# Mutating a nanobody against an Anaerolineae response regulator

The target is a response regulator transcription factor from an Anaerolineae bacterium, possibly a single domain of it.

Target sequence: MSRARRWSEEVEKLWLNLTERERTAAKALANGLENKAIATAMVVNLRTTETHVSKILDKLCVDSRLQAALWVRDHLPESWWR

Starting nanobody, numbered sequentially along the chain: QVQLVESGGGLVQAGGSLRLSCAASGRTSSIKAMGWFRQAPGKEREFVAAIILATGFTYYADSVKGRFTISRDNAKNTVYLQMNSLKPEDTAVYYCAAIVRGNGILSGLEAYDYWGQGTQVTVSS

Predicted structure:
């Protein structure tokens, strides 16, 4: 019941307010990747990765990488971020 | 500590407009988002609108979409609620609230750490 409503309009708007690159990085956070691994996977430098992570925290209104990872895992279908 | 002070409430005829303000003071740099809730007599406090201060992202309750606009002035640590096309059912005490410990969901009462004392809005028919 309440779990079926996790993909709400609010969650959808927050997620779509990320850029495509930021969404890719957010999924990597949910999979537990460190910034170096994210940078390698996305073929960008570490500074760019740090910028993506900072923007994700701001846009999702969370205060840590852990909270961002949990936000993705808790609110999005598992098939979207695995 | 964060303190929130609402202003701008009052009596207005249906179809009219009001603008509410909420000024934050104290440890304002810790505030991630601010929102408005309202409570009519005998009813539960309900979400109206919220804004993420760092990004300007806004979210509205369905009942106010298209009529109310939330905005921010980060330099003044103040948010505003412009209320247009007011209806008698908008009559309530309006509360400003602030999120410091974010959980990524703006519409839930439990996300808000600090609350103002409220300002009365009365819409006559």
């Amino acid at each position: 019941m309440s779990r079926a409503r996790r993909w709400s309009e609010e969650v959808e708007k927050l997620w779509l307010n990320l850029t495509e690159r930021e969404r890719t990085a957010a999924k990597a956070l949910a999979n537990g990747l460190e910034n170096k691994a994210i940078a390698t996977a996305m073929v960008v430098n570490l500074r760019t990765t740090e910028t993506h992570v900072s923007k994700i925290l701001d846009k999702l209104c969370v205060d840590s990488r852990l909270q961002a990872a949990l936000w993705v895992r808790d609110h999005l279908p598992e098939s979207w971020w695995r | 500590q964060v303190q929130l002070v609402e202003s701008g409430g009052g009596l207005v005829q249906a179809g009219g407009s009001l603008r509410l303000s909420c000024a934050a003071s104290g440890r304002t740099s810790s505030i991630k988002a601010m929102g408005w809730f309202r409570q009519a007599p005998g009813k539960e406090r309900e979400f109206v609108a919220a804004i993420i201060l760092a990004t300007g992202f806004t979210y509205y309750a369905d009942s106010v979409k298209g009529r109310f606009t939330i905005s921010r002035d980060n330099a003044k640590n103040t948010v505003y609620l412009q209320m247009n096309s007011l209806k008698p059912e908008d009559t309530a005490v309006y509360y400003c609230a602030a999120i410091v410990r974010g959980n990524g969901i703006l519409s839930g009462l439990e996300a808000y750490d600090y609350w103002g004392q409220g300002t009365q809005v009365t819409v006559s028919s």

All structures and binding effects here come from computer prediction, and none has been measured.

1. T55S ranks higher than the starting design. In the binder's CDR2, T55 rests against D58 and K59 on a target helix, and serine, which lacks threonine's methyl group, keeps no lasting contact there. The gains appear in CDR3, where the backbone of G102 now hydrogen-bonds to the target's D63 and L106 settles against the target's C61. One reading is that the smaller side chain lets the nanobody sit a little differently, trading a CDR2 contact for a closer CDR3 fit. This mutant becomes the baseline.

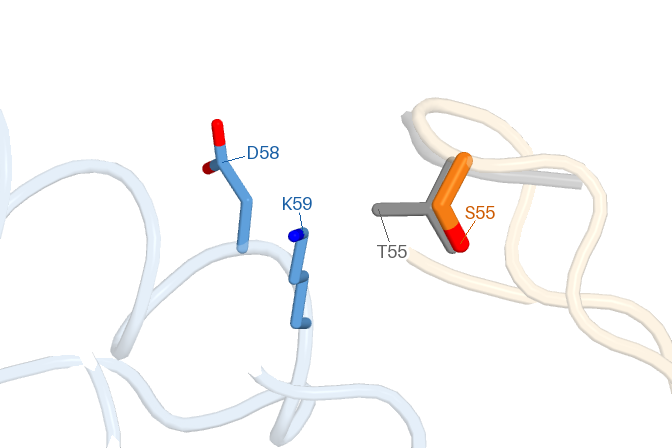
T55S beside target residues D58 and K59, with the old side chain in gray, the new one in orange and the target's residues in blue. Dashes in these pictures mark polar contacts in a single prediction; some don't hold up in repeat predictions, and the text doesn't count them.

2. E110S leaves the ranking about where it is. Position 110 lies in CDR3, and neither glutamate nor serine makes a consistent contact with the target from there. The mutation removes a negative charge and shortens the side chain, but the interface appears to depend on neither feature. The baseline keeps E110.

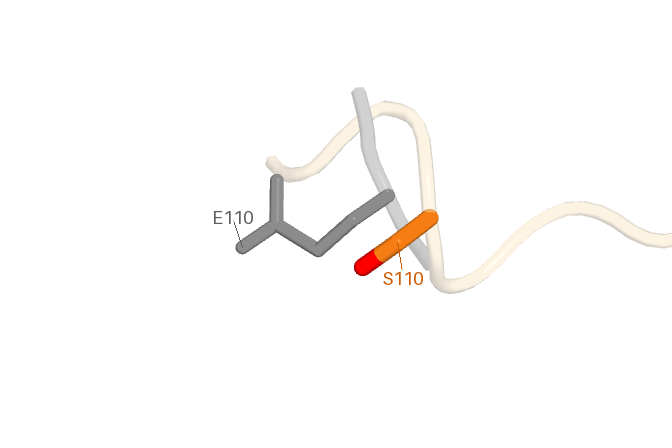
E110S, with no target residue near enough to be drawn.

3. With S107G, predicted binding is much weaker. The binder's S107, in CDR3, hydrogen-bonds to the target's E10 through both its backbone and its hydroxyl group. Glycine retains only the backbone bond. New contacts elsewhere in CDR3, a backbone bond from N103 to the target's C61 and L106 leaning on E10, do not make up the difference. A hydroxyl is a good donor for a glutamate carboxylate, so its loss is the likely cost, although glycine may also loosen the loop. S107 stays.

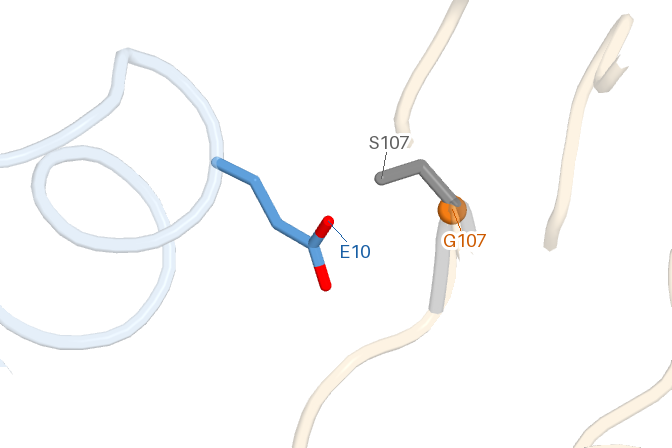
S107G next to the target's E10.

4. R101Y ranks lower than the baseline. The arginine, in CDR3, lies against the target's D63, whereas tyrosine only grazes it. The mutation replaces a flexible, positively charged side chain with a stiff aromatic ring beside an acidic residue. Charge, shape or both could matter, and this mutant alone cannot separate them. It is not carried forward.

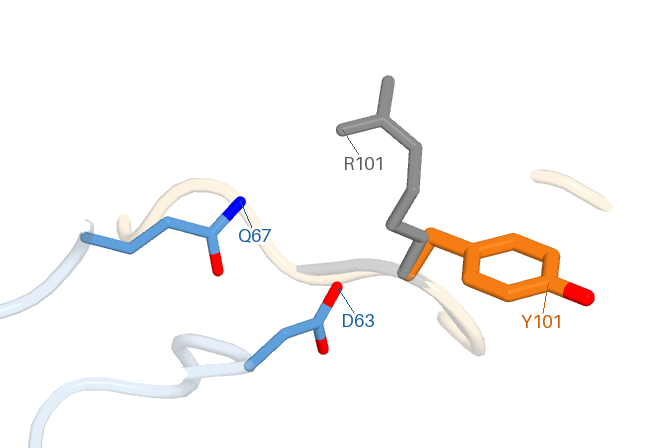
R101Y with target residues D63 and Q67.

5. R101N is about level with the baseline by the score. Like tyrosine, asparagine is uncharged and makes only glancing contact with the target's D63, yet it carries no clear penalty. Neither the positive charge nor the close contact of arginine therefore seems essential. The trouble with tyrosine more probably lies in its bulky ring, though the contacts do not show how. The baseline retains R101.

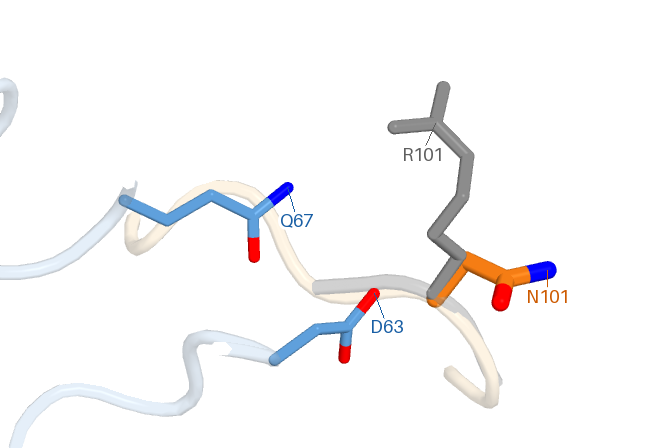
R101N with target residues D63 and Q67.

6. S107D is expected to hurt a great deal. Serine's hydrogen bonds to the target's E10 disappear, and aspartate finds no stable partner in their place. It cannot normally donate a side-chain hydrogen bond, and its negative charge should repel the glutamate. The rest of the interface shifts too. The binder's K32, in CDR1, loses its salt bridge to D63 and touches V62, while its Y59 comes away from the target's K13. New backbone bonds from the binder's G102 and N103 to the target's D63 and C61 do not compensate. Together with the glycine result, this points to a need for a hydrogen-bond donor at 107, and serine remains.

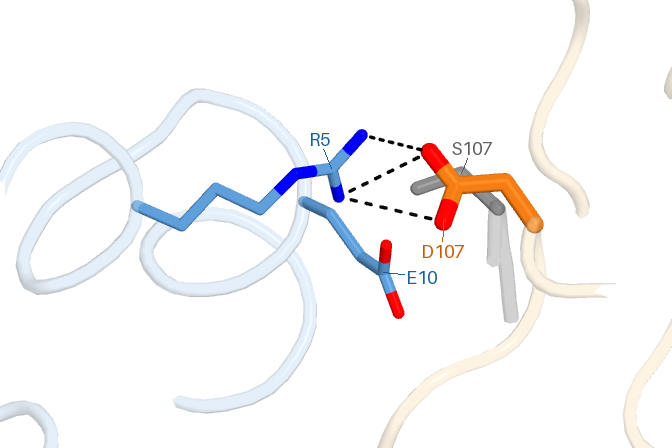
S107D with target residues R5 and E10.

7. Y59N+L106Y ranks far worse. In the baseline, Y59 in CDR2 lies across the target's E10 and K13, while L106 in CDR3 bonds to E10 through its backbone and rests its side chain on C61. The mutant cannot be placed on the target with any confidence, so there are no new contacts to read. Asparagine gives up a broad aromatic surface, and tyrosine may be too large for the space leucine fills. Either mutation or both could be responsible, and neither is kept.

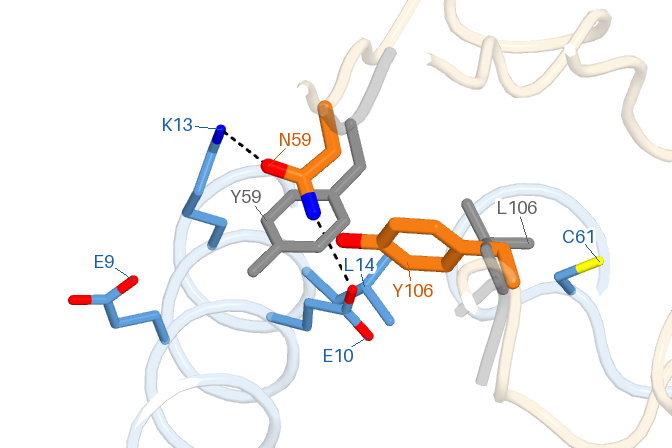
Y59N+L106Y with target residues E9, E10, K13, L14 and C61.

8. S107T makes no appreciable difference to the ranking. Threonine keeps a side-chain hydrogen bond to the target's E10 and also presses against that residue, although the backbone bond is no longer seen. In CDR2, Y59 picks up a contact with the target's E9. The comparison with the other mutants at 107 is informative: glycine keeps the backbone bond without the hydroxyl and falls far behind, while threonine does the reverse and holds level. The hydroxyl appears to be what counts. With no gain from the swap, the baseline keeps serine.

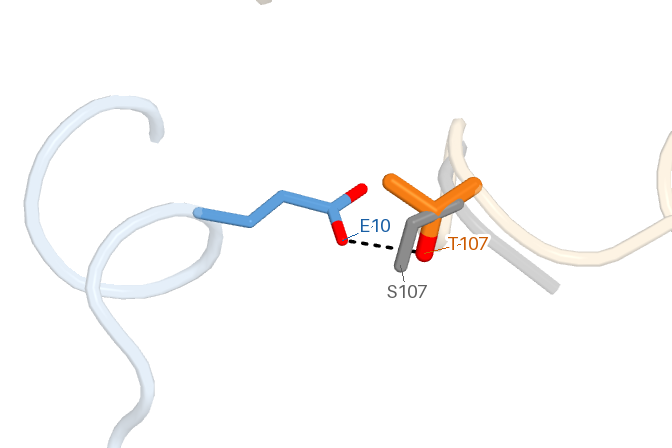
S107T next to the target's E10.

9. G102V is far inferior by the score. The binder's G102 hydrogen-bonds through its backbone to D63 in the target's loop. Valine gives up that bond and lies against C61 and V62, and the binder's I105 gains a contact with E10. Meanwhile the binder's G104 loses its backbone bonds to C61 and W71, and K32 no longer rests on D63. A branched side chain probably pushes CDR3 out of the shape that lines up its backbone with the target, and the added hydrophobic contact does not repay that. G102 is retained.

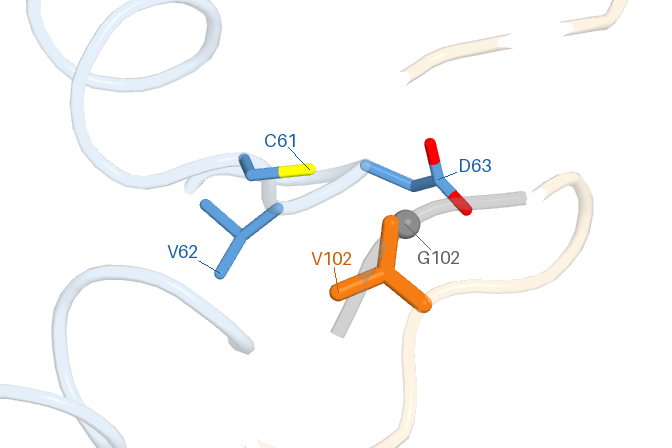
G102V with target residues C61, V62 and D63.

10. Predicted binding drops sharply with G104D. This CDR3 glycine makes a backbone-to-backbone hydrogen bond with the target's C61, and its backbone also bonds to W71. With aspartate in its place, no reliable binding arrangement emerges. Glycine can approach a surface more closely than any other residue, so a plausible explanation is that a side chain has no room here, particularly a charged one that would have to shed water. The mutation is dropped.

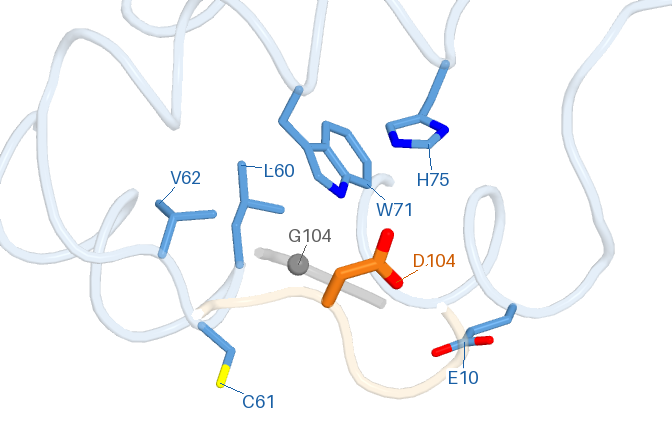
G104D laid onto the baseline's pose, with target residues E10, L60, C61, V62, W71 and H75.

11. G102N ranks much lower. The backbone bond to the target's D63 goes, and asparagine establishes no regular contact of its own. As with valine, the binder's G104 loses its bonds to C61 and W71, and this time L106 also leaves C61. A polar side chain and a hydrophobic one thus disrupt the same neighboring bonds. That suggests the position depends on glycine's small size or its freedom to adopt unusual backbone angles, and the baseline is unchanged.

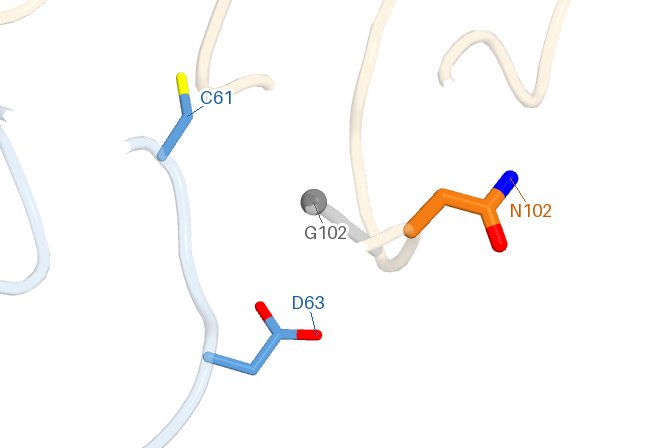
G102N with target residues C61 and D63.

12. A111S ranks better than the baseline. The position is in CDR3, and neither alanine nor serine is in sustained touch with the target, so the contacts do not explain the gain. The added hydroxyl might help support the loop's shape or suit a water-exposed spot, but that is conjecture. The new baseline carries T55S+A111S.

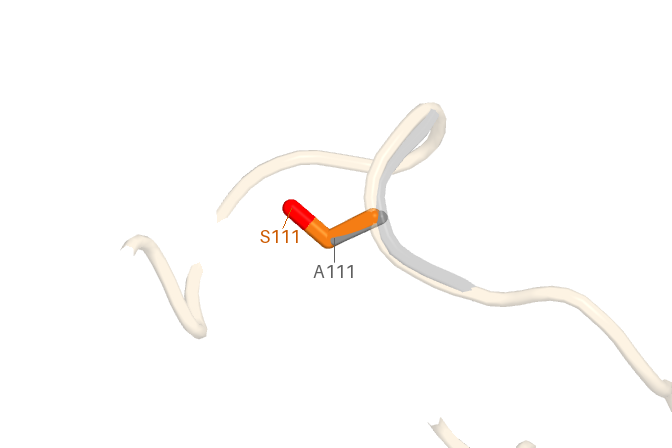
A111S, with no target residue within drawing range.

13. For N103Y, predicted binding is far weaker. The binder's N103, between the CDR3 glycines at 102 and 104, only brushes the target's C61, V62 and W71. Tyrosine does much more: it lies against Q67, L70 and W71, hydrogen-bonds to D74 and makes a backbone bond with C61. However, the binder's G104 loses its bonds to C61 and W71, and L106 moves off C61 and onto E10. The ring seems to win its contacts by displacing the rest of the loop, with the same loss at G104 seen for G102V and G102N. A residue can look better on its own while the interface as a whole suffers. N103 stays.

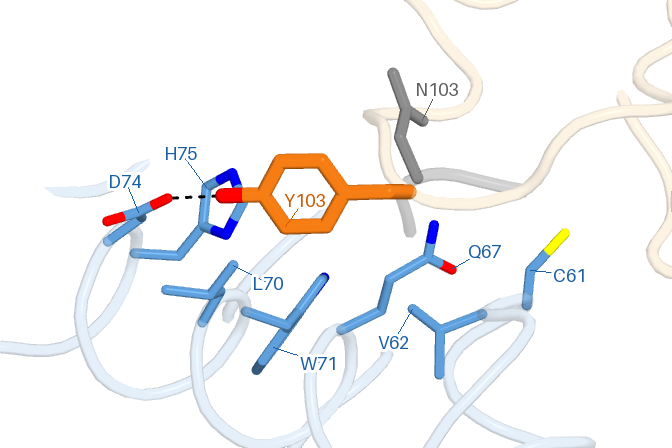
N103Y with target residues C61, V62, Q67, L70, W71, D74 and H75.

14. F57R+G102V comes out far below the baseline. F57, in CDR2, normally covers K13, L14 and N17 on a target helix, and G102 supplies its backbone bond to D63. The mutant has no dependable modelled position on the target. Arginine would replace a hydrophobic ring and bring a positive charge near K13, which looks unfavorable. But G102V already carried a large penalty alone, so the effect of F57R cannot be separated out. Both mutations are discarded.

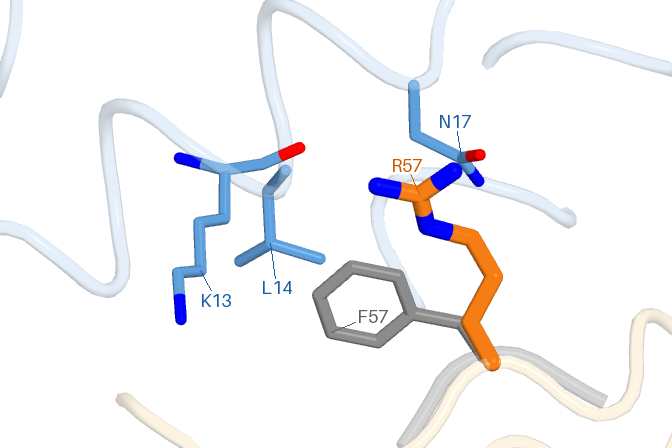
F57R laid onto the baseline's pose, with target residues K13, L14 and N17.

15. R101K ranks on a par with the baseline. In the current baseline, arginine only skims the target's D63, and lysine does the same while preserving the positive charge. Arginine, lysine and asparagine all give similar results, which suggests that this is a peripheral position that accepts polar side chains more readily than a bulky ring. R101 remains.

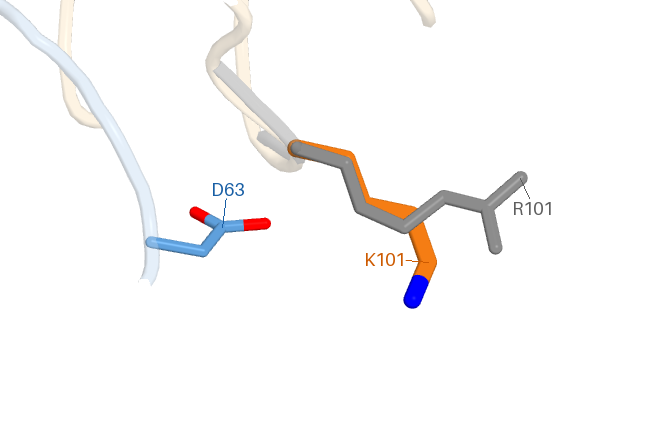
R101K next to the target's D63.

16. Y59T+G102N ranks far worse than the baseline. The original residues provide Y59's contact with the target's E10 and K13 and G102's backbone bond to D63. After mutation, the prediction gives no trustworthy complex. Threonine keeps a hydroxyl but has neither the reach nor the flat surface of tyrosine. Since G102N alone was already very costly, the result says little about Y59T itself. Neither is adopted.

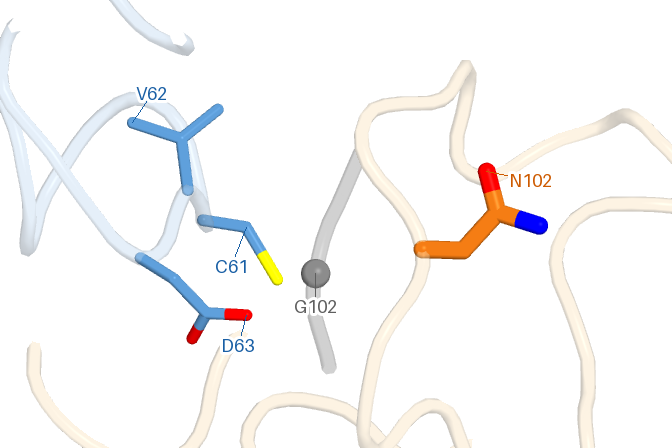
G102N with target residues C61, V62 and D63.

17. S55T+G108P is superior by the score. Restoring threonine in CDR2 brings back the contact with the target's D58 and K59 that serine lacked. Position 108, in CDR3, has no persistent target contact as either glycine or proline. Proline restricts the backbone and could steady the loop right beside S107, which binds the target's E10. Threonine ranked below serine in the first mutant, so it is tempting to credit the proline, but the background has changed and G108P was never tried alone. The gain belongs to the pair, and both are kept.

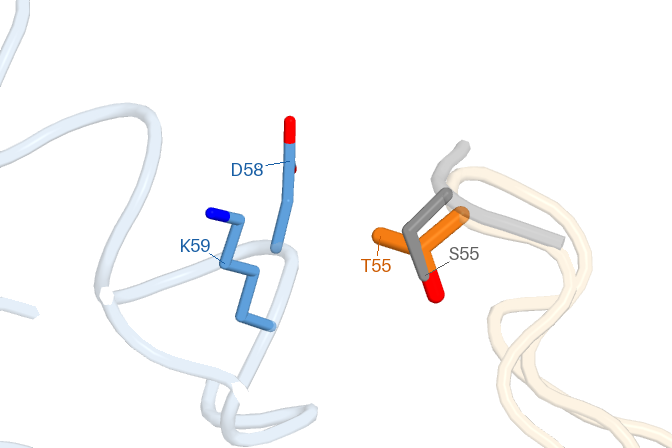
S55T with target residues D58 and K59.

This last baseline is the best design overall. With position 55 back to threonine, it differs from the start only by G108P+A111S, both in CDR3 and neither in steady contact with the target. It ranks far higher than the starting nanobody, and its interface is predicted with confidence.

Final sequence: QVQLVESGGGLVQAGGSLRLSCAASGRTSSIKAMGWFRQAPGKEREFVAAIILATGFTYYADSVKGRFTISRDNAKNTVYLQMNSLKPEDTAVYYCAAIVRGNGILSPLESYDYWGQGTQVTVSS

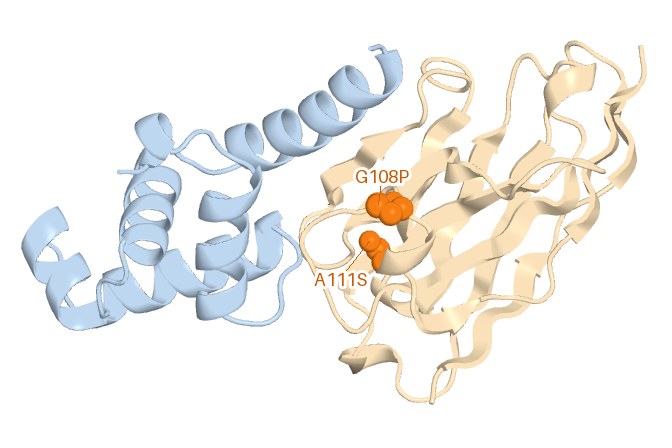
The final complex, with the target in pale blue, the binder in pale orange and the side chains that differ from the start as orange spheres.

Against this target, the predictions favor a CDR3 whose backbone fits closely against the C61–D63 loop and W71. That means glycine at binder positions 102 and 104, with a modest side chain such as asparagine between them. They also favor a small hydroxyl-bearing residue at 107, serine or threonine, to donate a hydrogen bond to the target's E10. Nearby, the binder's L106 rests on C61 and I105 on H75.

Outside CDR3, the modelled interface uses the binder's K32 for a salt bridge with D63, I52 against C61, and A54 and T55 against the helix carrying D58. The aromatic F57 and Y59 cover the target's helix from E10 to N17. Keeping those rings and L106 is the cautious choice, though they were only ever changed alongside another mutation.

The predictions disfavor side chains that crowd the 102–104 turn, even when they add contacts, as well as glycine or an acidic residue at 107 and a bulky ring at 101. Position 101 tolerates other polar residues, and 110 accepts serine. The top-ranked design leaves the contacting residues as they began and pairs them with proline at 108 and serine at 111.